Researcher: A tryptophan sits on a strand of this bacterial zinc-binding protein, at the site where a nanobody is modelled to bind. The target sequence is MNAPQKTDKSFPLVYSCSGCSSAAQTANKVAIVLDREHVAEMSCIAGVGGDVPKLVKVAKSGRPIIGIDGCALACVKNVLRRHGVEPAVWHELSQYEVEKIYGQDYDPENVAKVTAIVKESLSVLDC
The starting nanobody, numbered sequentially along its chain, is QVQLQESGGGLVQAGGSLRLSCAASGRYAHFLSYGWFRQAPGKEREFVAAILVAIGTTKYVDSVKGRFTISRDNSKNTVYLEMNSLKPEDTAVYYCGATLYAGADPDSIDYYSYWGQGTQVTVSS

Backbone model:
Amino acid sequence: MNAPQKTDKSFPLVYSCSGCSSAAQTANKVAIVLDREHVAEMSCIAGVGGDVPKLVKVAKSGRPIIGIDGCALACVKNVLRRHGVEPAVWHELSQYEVEKIYGQDYDPENVAKVTAIVKESLSVLDC
Amino acid sequence: QVQLQESGGGLVQAGGSLRLSCAASGRYAHFLSYGWFRQAPGKEREFVAAILVAIGTTKYVDSVKGRFTISRDNSKNTVYLEMNSLKPEDTAVYYCGATLYAGADPDSIDYYSYWGQGTQVTVSS
Repeated sequence: MNAPQKTDKSFPLVYSCSGCSSAAQTANKVAIVLDREHVAEMSCIAGVGGDVPKLVKVAKSGRPIIGIDGCALACVKNVLRRHGVEPAVWHELSQYEVEKIYGQDYDPENVAKVTAIVKESLSVLDC
Repeated sequence: QVQLQESGGGLVQAGGSLRLSCAASGRYAHFLSYGWFRQAPGKEREFVAAILVAIGTTKYVDSVKGRFTISRDNSKNTVYLEMNSLKPEDTAVYYCGATLYAGADPDSIDYYSYWGQGTQVTVSS
């Protein structure tokens, strides 16, 4: 009888903005990297913004949240706050000298830099 | 549980110098930003200086630029405020704030989630 394998570790949630600029794409790629490395579980910010009940419930679950926004408009932070949810850790990428350029993909060097910064901050989440 | 403790305040003559320290303790003492604020009697708490830890970016209120320097000791979870050329107008209780947010508003009180109890700085003529 096979039981599903599950890690004993509870992952924090990560939400990224999803715009088309290089900064938004950097935020999104960082979230994907964290998820693929089993450091965080990426969840859908669009579902929270659209008031999809199951996705709002995940956001309100009490799990620590890492928020990553590509610019000062802070769409992730604002979407979460509309539901009374505060990220435990929040990063706005212009603070890290990540340029917002429309029509351009992320720079892999910026993804690596931001990933390292975000991972350093995760020690505060007891993960 | 996180605690911030300020130290280094005191009485100093105008033109003198002080170094304030803000020590973060507890299991979650890896903040993204620190800020110094001050409150003179009868006034609201006002922004003095802030540092973003990851890349060392700083911000200062205009009245202290060139006189005050905020810095961090990478090995001790301690933030400093070096205060030079002190004036009687700098007299206040100085508070250290900390946050797990890296954003554009480090000069706002609401940006910080953790606060120390303050240290008194008195600058006499």
How do they meet?

Modeller: All structures and binding effects here are computed, and none is measured. The tryptophan is the target's W90, and the binder's CDR3 pairs with its strand through backbone hydrogen bonds. CDR1 lies against the target's H91, and CDR2 against Q95, Y96, E97 and I117. This design is our first baseline.

Researcher: Suppose I55->Y/L100->E/G103->F were present. Would the nanobody be a poorer binder?

Modeller: Yes, a far poorer one in the prediction, with no reliable pose. In the baseline, I55 touches the target's Y96 and E97, L100 covers A88, V89 and V124, and G103 skims the strand. A charge on that nonpolar patch could be costly, as could either new ring, but the effects can't be separated.

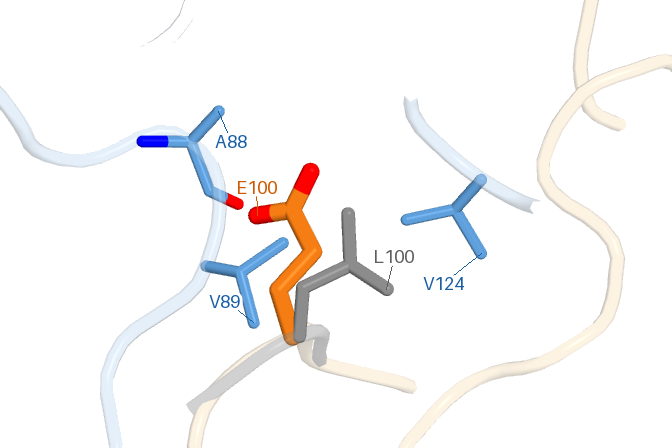
L100->E laid onto the earlier pose near target A88, V89 and V124, with the old side chain gray, the new one orange and target residues blue. Dashes in these pictures mark polar contacts in a single prediction; a bond that most other predictions lack is treated as absent in the text.

Researcher: What is the net effect of Y28->R/H30->K/A104->S?

Modeller: A predicted gain in binding, so this becomes the baseline. The old side chains only graze the target. In CDR1, R28 now rests against the target's V124 and D126, and K30 forms a salt bridge with E120. In CDR3, S104 hydrogen-bonds to the target's E92. Positive charges and a hydroxyl suit these acidic neighbours, though no single change can claim the credit.

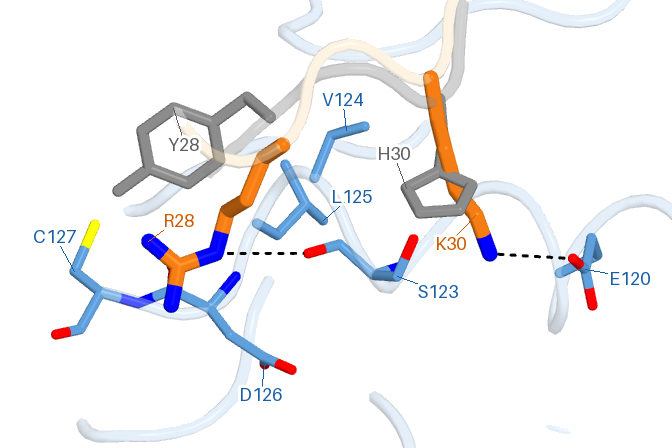
Y28->R/H30->K beside target E120, V124 and D126.

Researcher: Is it a worse binder after L32->Y/I55->V/L100->A?

Modeller: Yes, it is predicted to bind far worse, and can't be placed with confidence. The baseline's L32 sits against the target's H91 and S121, I55 against E97, and L100 against V89 and V124. Tyrosine may crowd the first spot, while the smaller replacements may leave gaps at the others.

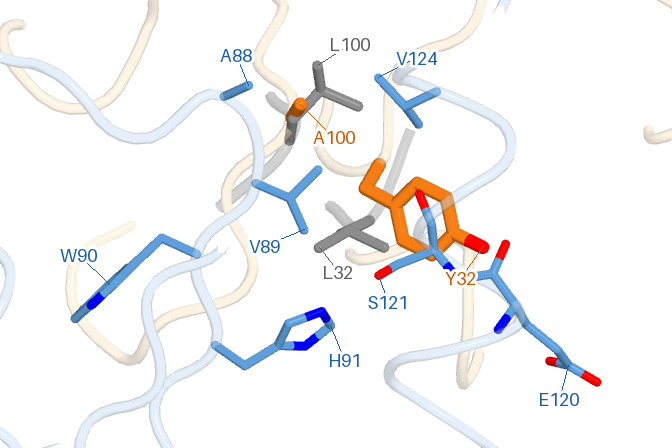
L32->Y/L100->A near target V89, H91, S121 and V124.

Researcher: What does L32->G alone do to the strength of the complex?

Modeller: It weakens the modelled complex greatly, leaving no dependable pose. Glycine removes the side chain that meets the target's H91 and S121, and makes CDR1 more flexible. Either could explain why this leucine matters.

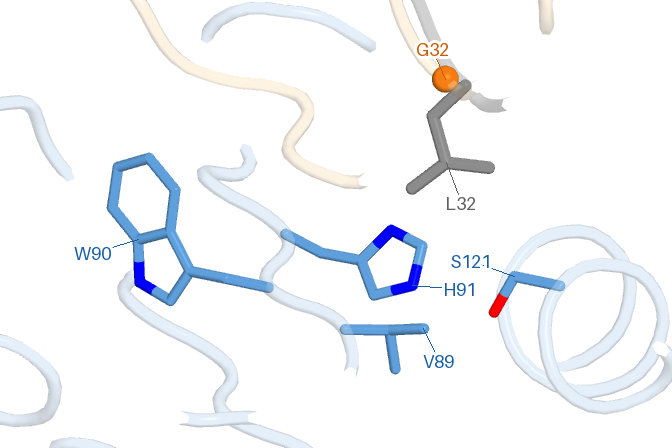
L32->G near target H91 and S121.

Researcher: With R28->M/Y101->T/G103->E, would binding be poorer?

Modeller: Yes, far poorer by prediction, and the pose is uncertain. Methionine drops the positive charge near the target's D126. Threonine is probably too short to copy the binder's Y101, which hydrogen-bonds to E86 and the P87 backbone while leaning on W90. E103 would also bring an acid near the target's E92. Any of these could contribute.

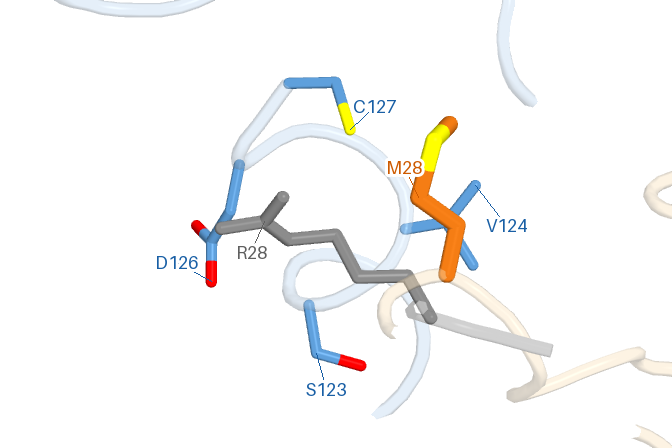
R28->M near target V124 and D126.

Researcher: What is the net effect of Y101->W?

Modeller: Essentially none is predicted, so the baseline keeps its tyrosine. Tryptophan loses the hydrogen bond to the target's E86, but keeps the one to the P87 backbone and lies against K77, E86 and W90. The binder's D105 also gains a salt bridge with K77. The new contacts may offset what is lost.

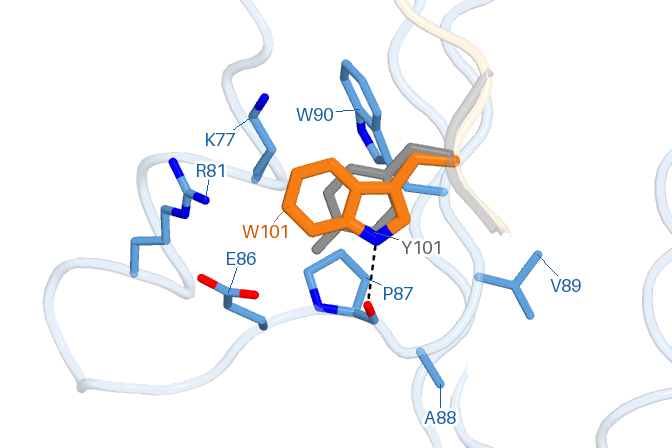
Y101->W among target K77, E86, P87 and W90.

Researcher: Does the nanobody bind worse after L100->Y?

Modeller: No, it is predicted to bind better, and this variant becomes the baseline. Like leucine, Y100 covers the target's V89 and V124 and keeps the backbone hydrogen bond with W90. Its neighbour Y101 trades contact with P87 for K77. The broader ring may cover the valines more fully, but the contacts alone don't explain the gain.

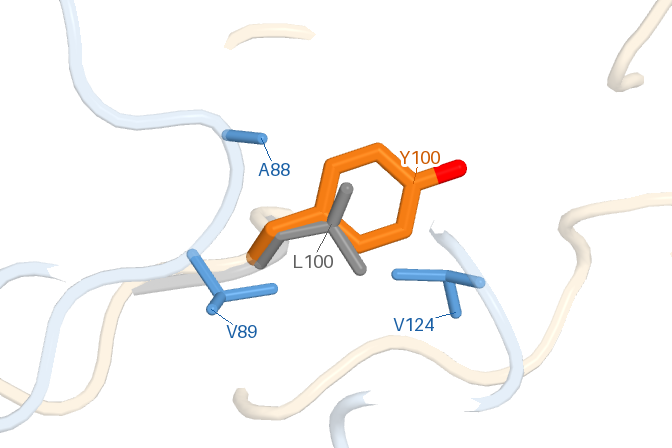
L100->Y beside target A88, V89 and V124.

Researcher: What does A54->L/Y101->S/Y111->F do to the complex?

Modeller: Nothing notable to its predicted strength, so the baseline stays. In CDR2, position 54 shifts from the target's I117 to E120 and S121, and the binder's K30 loses its salt bridge. S101 still touches W90 but gives up K77 and E86, while position 111 remains off the interface. New CDR1 contacts with the target's A88, V89 and V124 may compensate. Evidently a ring at 101 isn't indispensable in this combination.

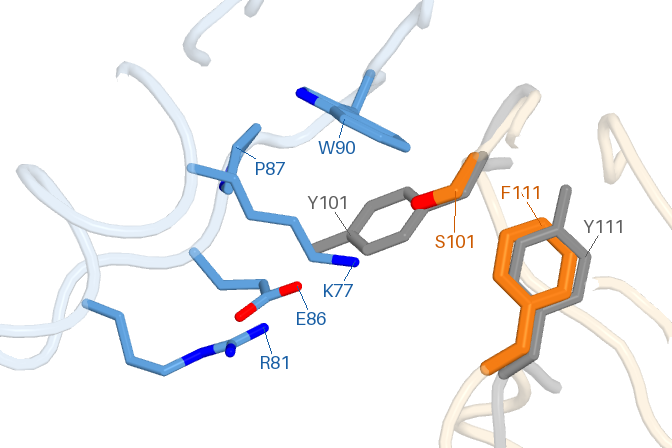
Y101->S/Y111->F, with target K77, E86 and W90.

Researcher: Suppose L52->R/A102->E/G103->L were present. Would it be a poorer binder?

Modeller: Yes, a much poorer one in the model, with no convincing pose. The baseline's L52 touches the target's Q95 and Y96, and A102 makes backbone hydrogen bonds with W90 and E92. Glutamate and leucine may crowd that pairing, with added repulsion from E92, though the arginine could also be responsible.

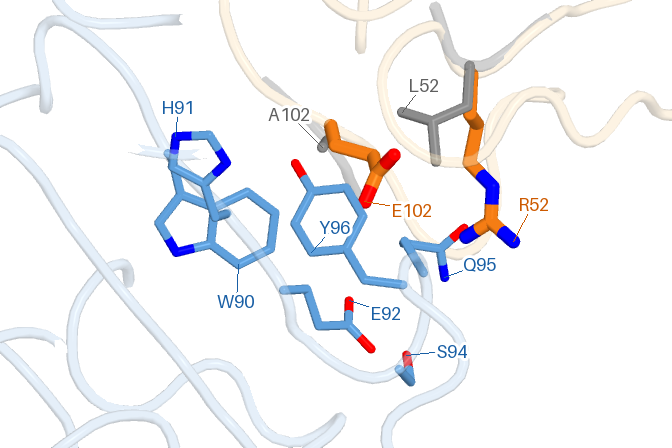
A102->E/L52->R laid onto the earlier pose near target W90, E92, Q95 and Y96.

Researcher: What is the net effect of L52->I/Y101->L/S104->D?

Modeller: A net loss in predicted binding. I52 keeps the target's Q95 but loses Y96, and L101 keeps W90 but loses K77 and E86. D104 gives up serine's hydrogen bonds to E92. Since an earlier variant tolerates similar losses at 101, I suspect the aspartate near that glutamate, though it isn't isolated.

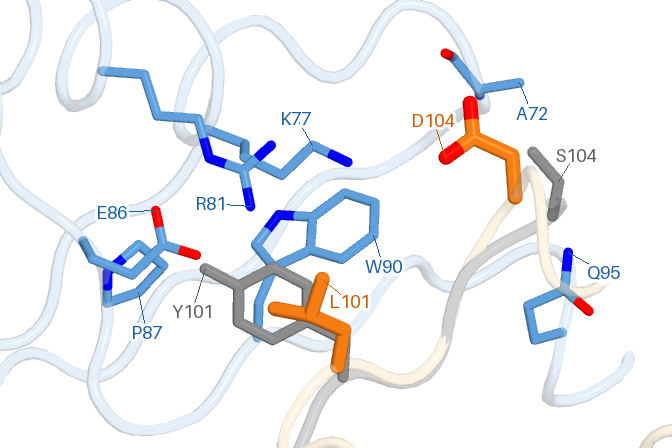
Y101->L/S104->D, with target K77, E86, W90 and Q95.

Researcher: Is binding worse after R27->A/L32->F/Y100->F?

Modeller: Yes, the prediction is worse. A27 loses arginine's contact with the target's C127, F32 adds V89 to leucine's contacts, and F100 keeps the same partners as tyrosine. The binder's R28 gains a salt bridge with D126, but K30 loses its own with E120, and A54 leaves I117. A bulkier residue at 32 may be displacing the neighbouring loops.

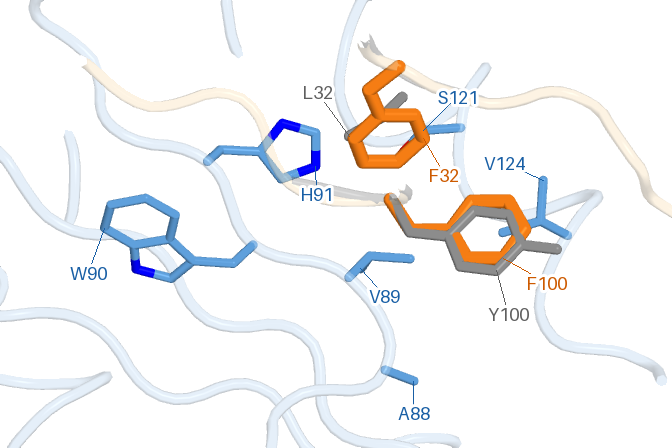
Y100->F/L32->F near target V89, H91, S121 and V124.

Researcher: What does L52->N/Y100->H/A102->V do to the strength of the complex?

Modeller: It weakens it, by prediction. N52 only brushes the target's Q95 and Y96, and the binder's A54 loses I117. H100 and V102 preserve the backbone pairing, and V102 adds contact with Q95. The more polar histidine may suit the target's valines less, or V102 may fit too tightly, but the contacts don't settle it.

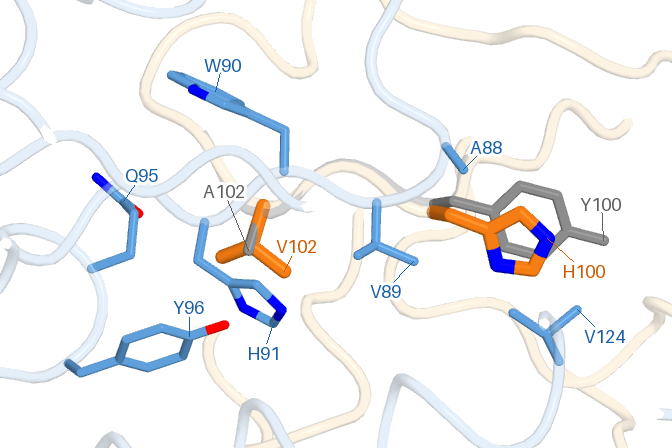
A102->V/Y100->H near target V89, W90, Y96 and V124.

Researcher: Would R28->L/A54->T/S104->A make a poorer binder?

Modeller: Yes, a far poorer one is predicted. L28 touches the target's V124 but lacks arginine's hydrogen bond to its backbone, and A104 loses the bonds to E92. T54 still meets I117. Elsewhere, the K30 salt bridge goes, and the binder's L52 and A102 both lose Y96. Shedding so much polar contact plausibly explains the drop.

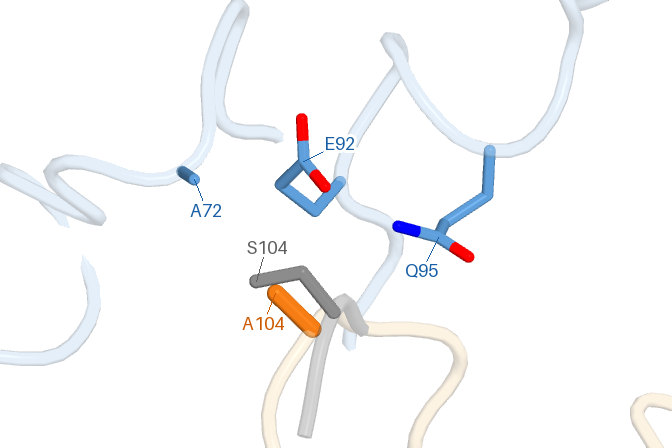
S104->A near target A72, E92 and Q95.

Researcher: What is the net effect of Y111->F by itself?

Modeller: No real effect is predicted, and the baseline is unchanged. Neither ring makes lasting contact with the target from this CDR3 position, so the hydroxyl seems to matter little. The binder's Y101 picks up contacts with P87 and V89, without apparent benefit.

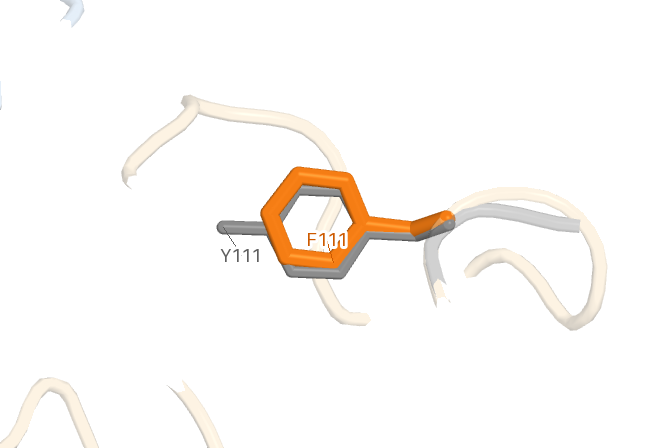
Y111->F, with no target residue close enough to be drawn.

Researcher: Is it a worse binder after L32->F alone?

Modeller: Yes, it is expected to bind worse. F32 keeps the target's H91 and S121 and adds V89, but the binder's L52 loses Y96, and A54 moves from I117 to Y96. The ring probably nudges CDR2 out of place. With glycine also unfavorable, this spot appears to prefer leucine's size and shape.

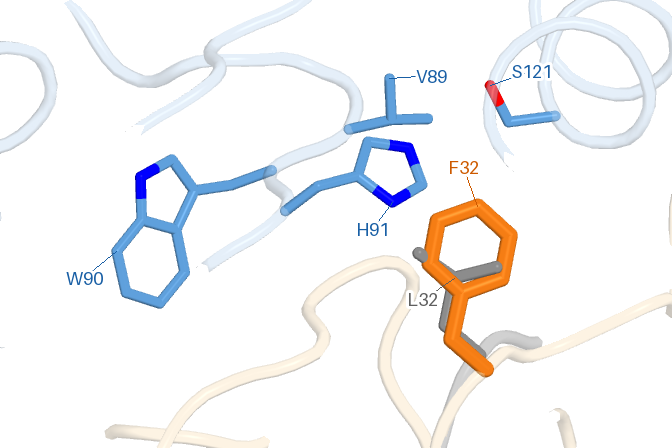
L32->F beside target V89, H91 and S121.

Researcher: What does L52->G/D110->G/Y111->F do to the complex?

Modeller: It strengthens the predicted complex and becomes the baseline. G52 gives up leucine's contacts with the target's Q95 and Y96, and positions 110 and 111 stay off the interface. However, the binder's A54 gains Y96, T57 hydrogen-bonds to the Q95 backbone, and Y101 bonds to the P87 backbone. Removing leucine may let CDR2 settle closer. Y111->F is neutral alone, which points toward the glycines without telling us which matters.

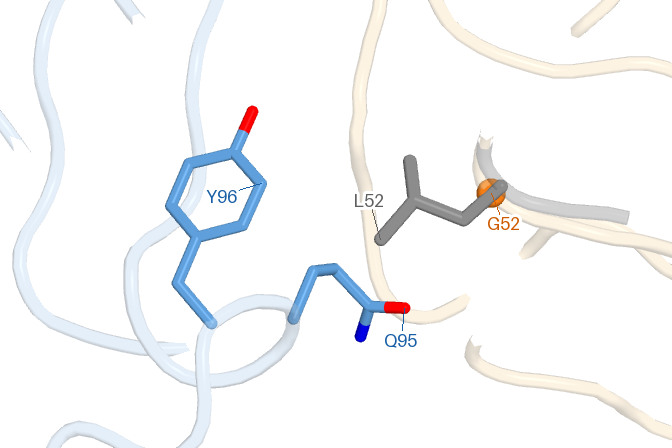
L52->G near target Q95 and Y96.

Researcher: Which design is best overall?

Modeller: That last variant, which has a confident modelled interface and is predicted to bind far better than the start. It carries Y28->R/H30->K/L52->G/L100->Y/A104->S/D110->G/Y111->F, and its sequence is QVQLQESGGGLVQAGGSLRLSCAASGRRAKFLSYGWFRQAPGKEREFVAAIGVAIGTTKYVDSVKGRFTISRDNSKNTVYLEMNSLKPEDTAVYYCGATYYAGSDPDSIGFYSYWGQGTQVTVSS

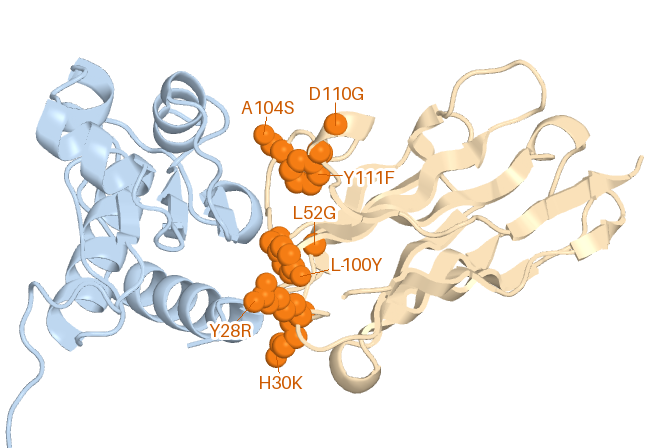
The whole final complex, with the target pale blue, the binder pale orange and side chains that differ from the start as orange spheres.

Researcher: What does this target want from a binder?

Modeller: The predictions favor a CDR3 whose backbone pairs with the target's W90 and E92 through positions 100 and 102. They favor tyrosine at 100 over the target's valines, alanine at 102, glycine at 103, and serine at 104 to bond with E92. Position 101 is more forgiving, with tyrosine and tryptophan about equal.

In CDR1, they favor leucine at 32 against the target's H91 and S121, and positive residues at 28 and 30, with K30 reaching E120. In CDR2, the best design has glycine at 52, with A54, I55 and T57 meeting the target around Q95 to E97.

They argue against glycine or an aromatic ring at 32. More tentatively, since these changes only appear in combinations, avoid larger residues at 102 and 103, acids at 100 or 102 to 104, and losing the polar side chains at 28 and 104.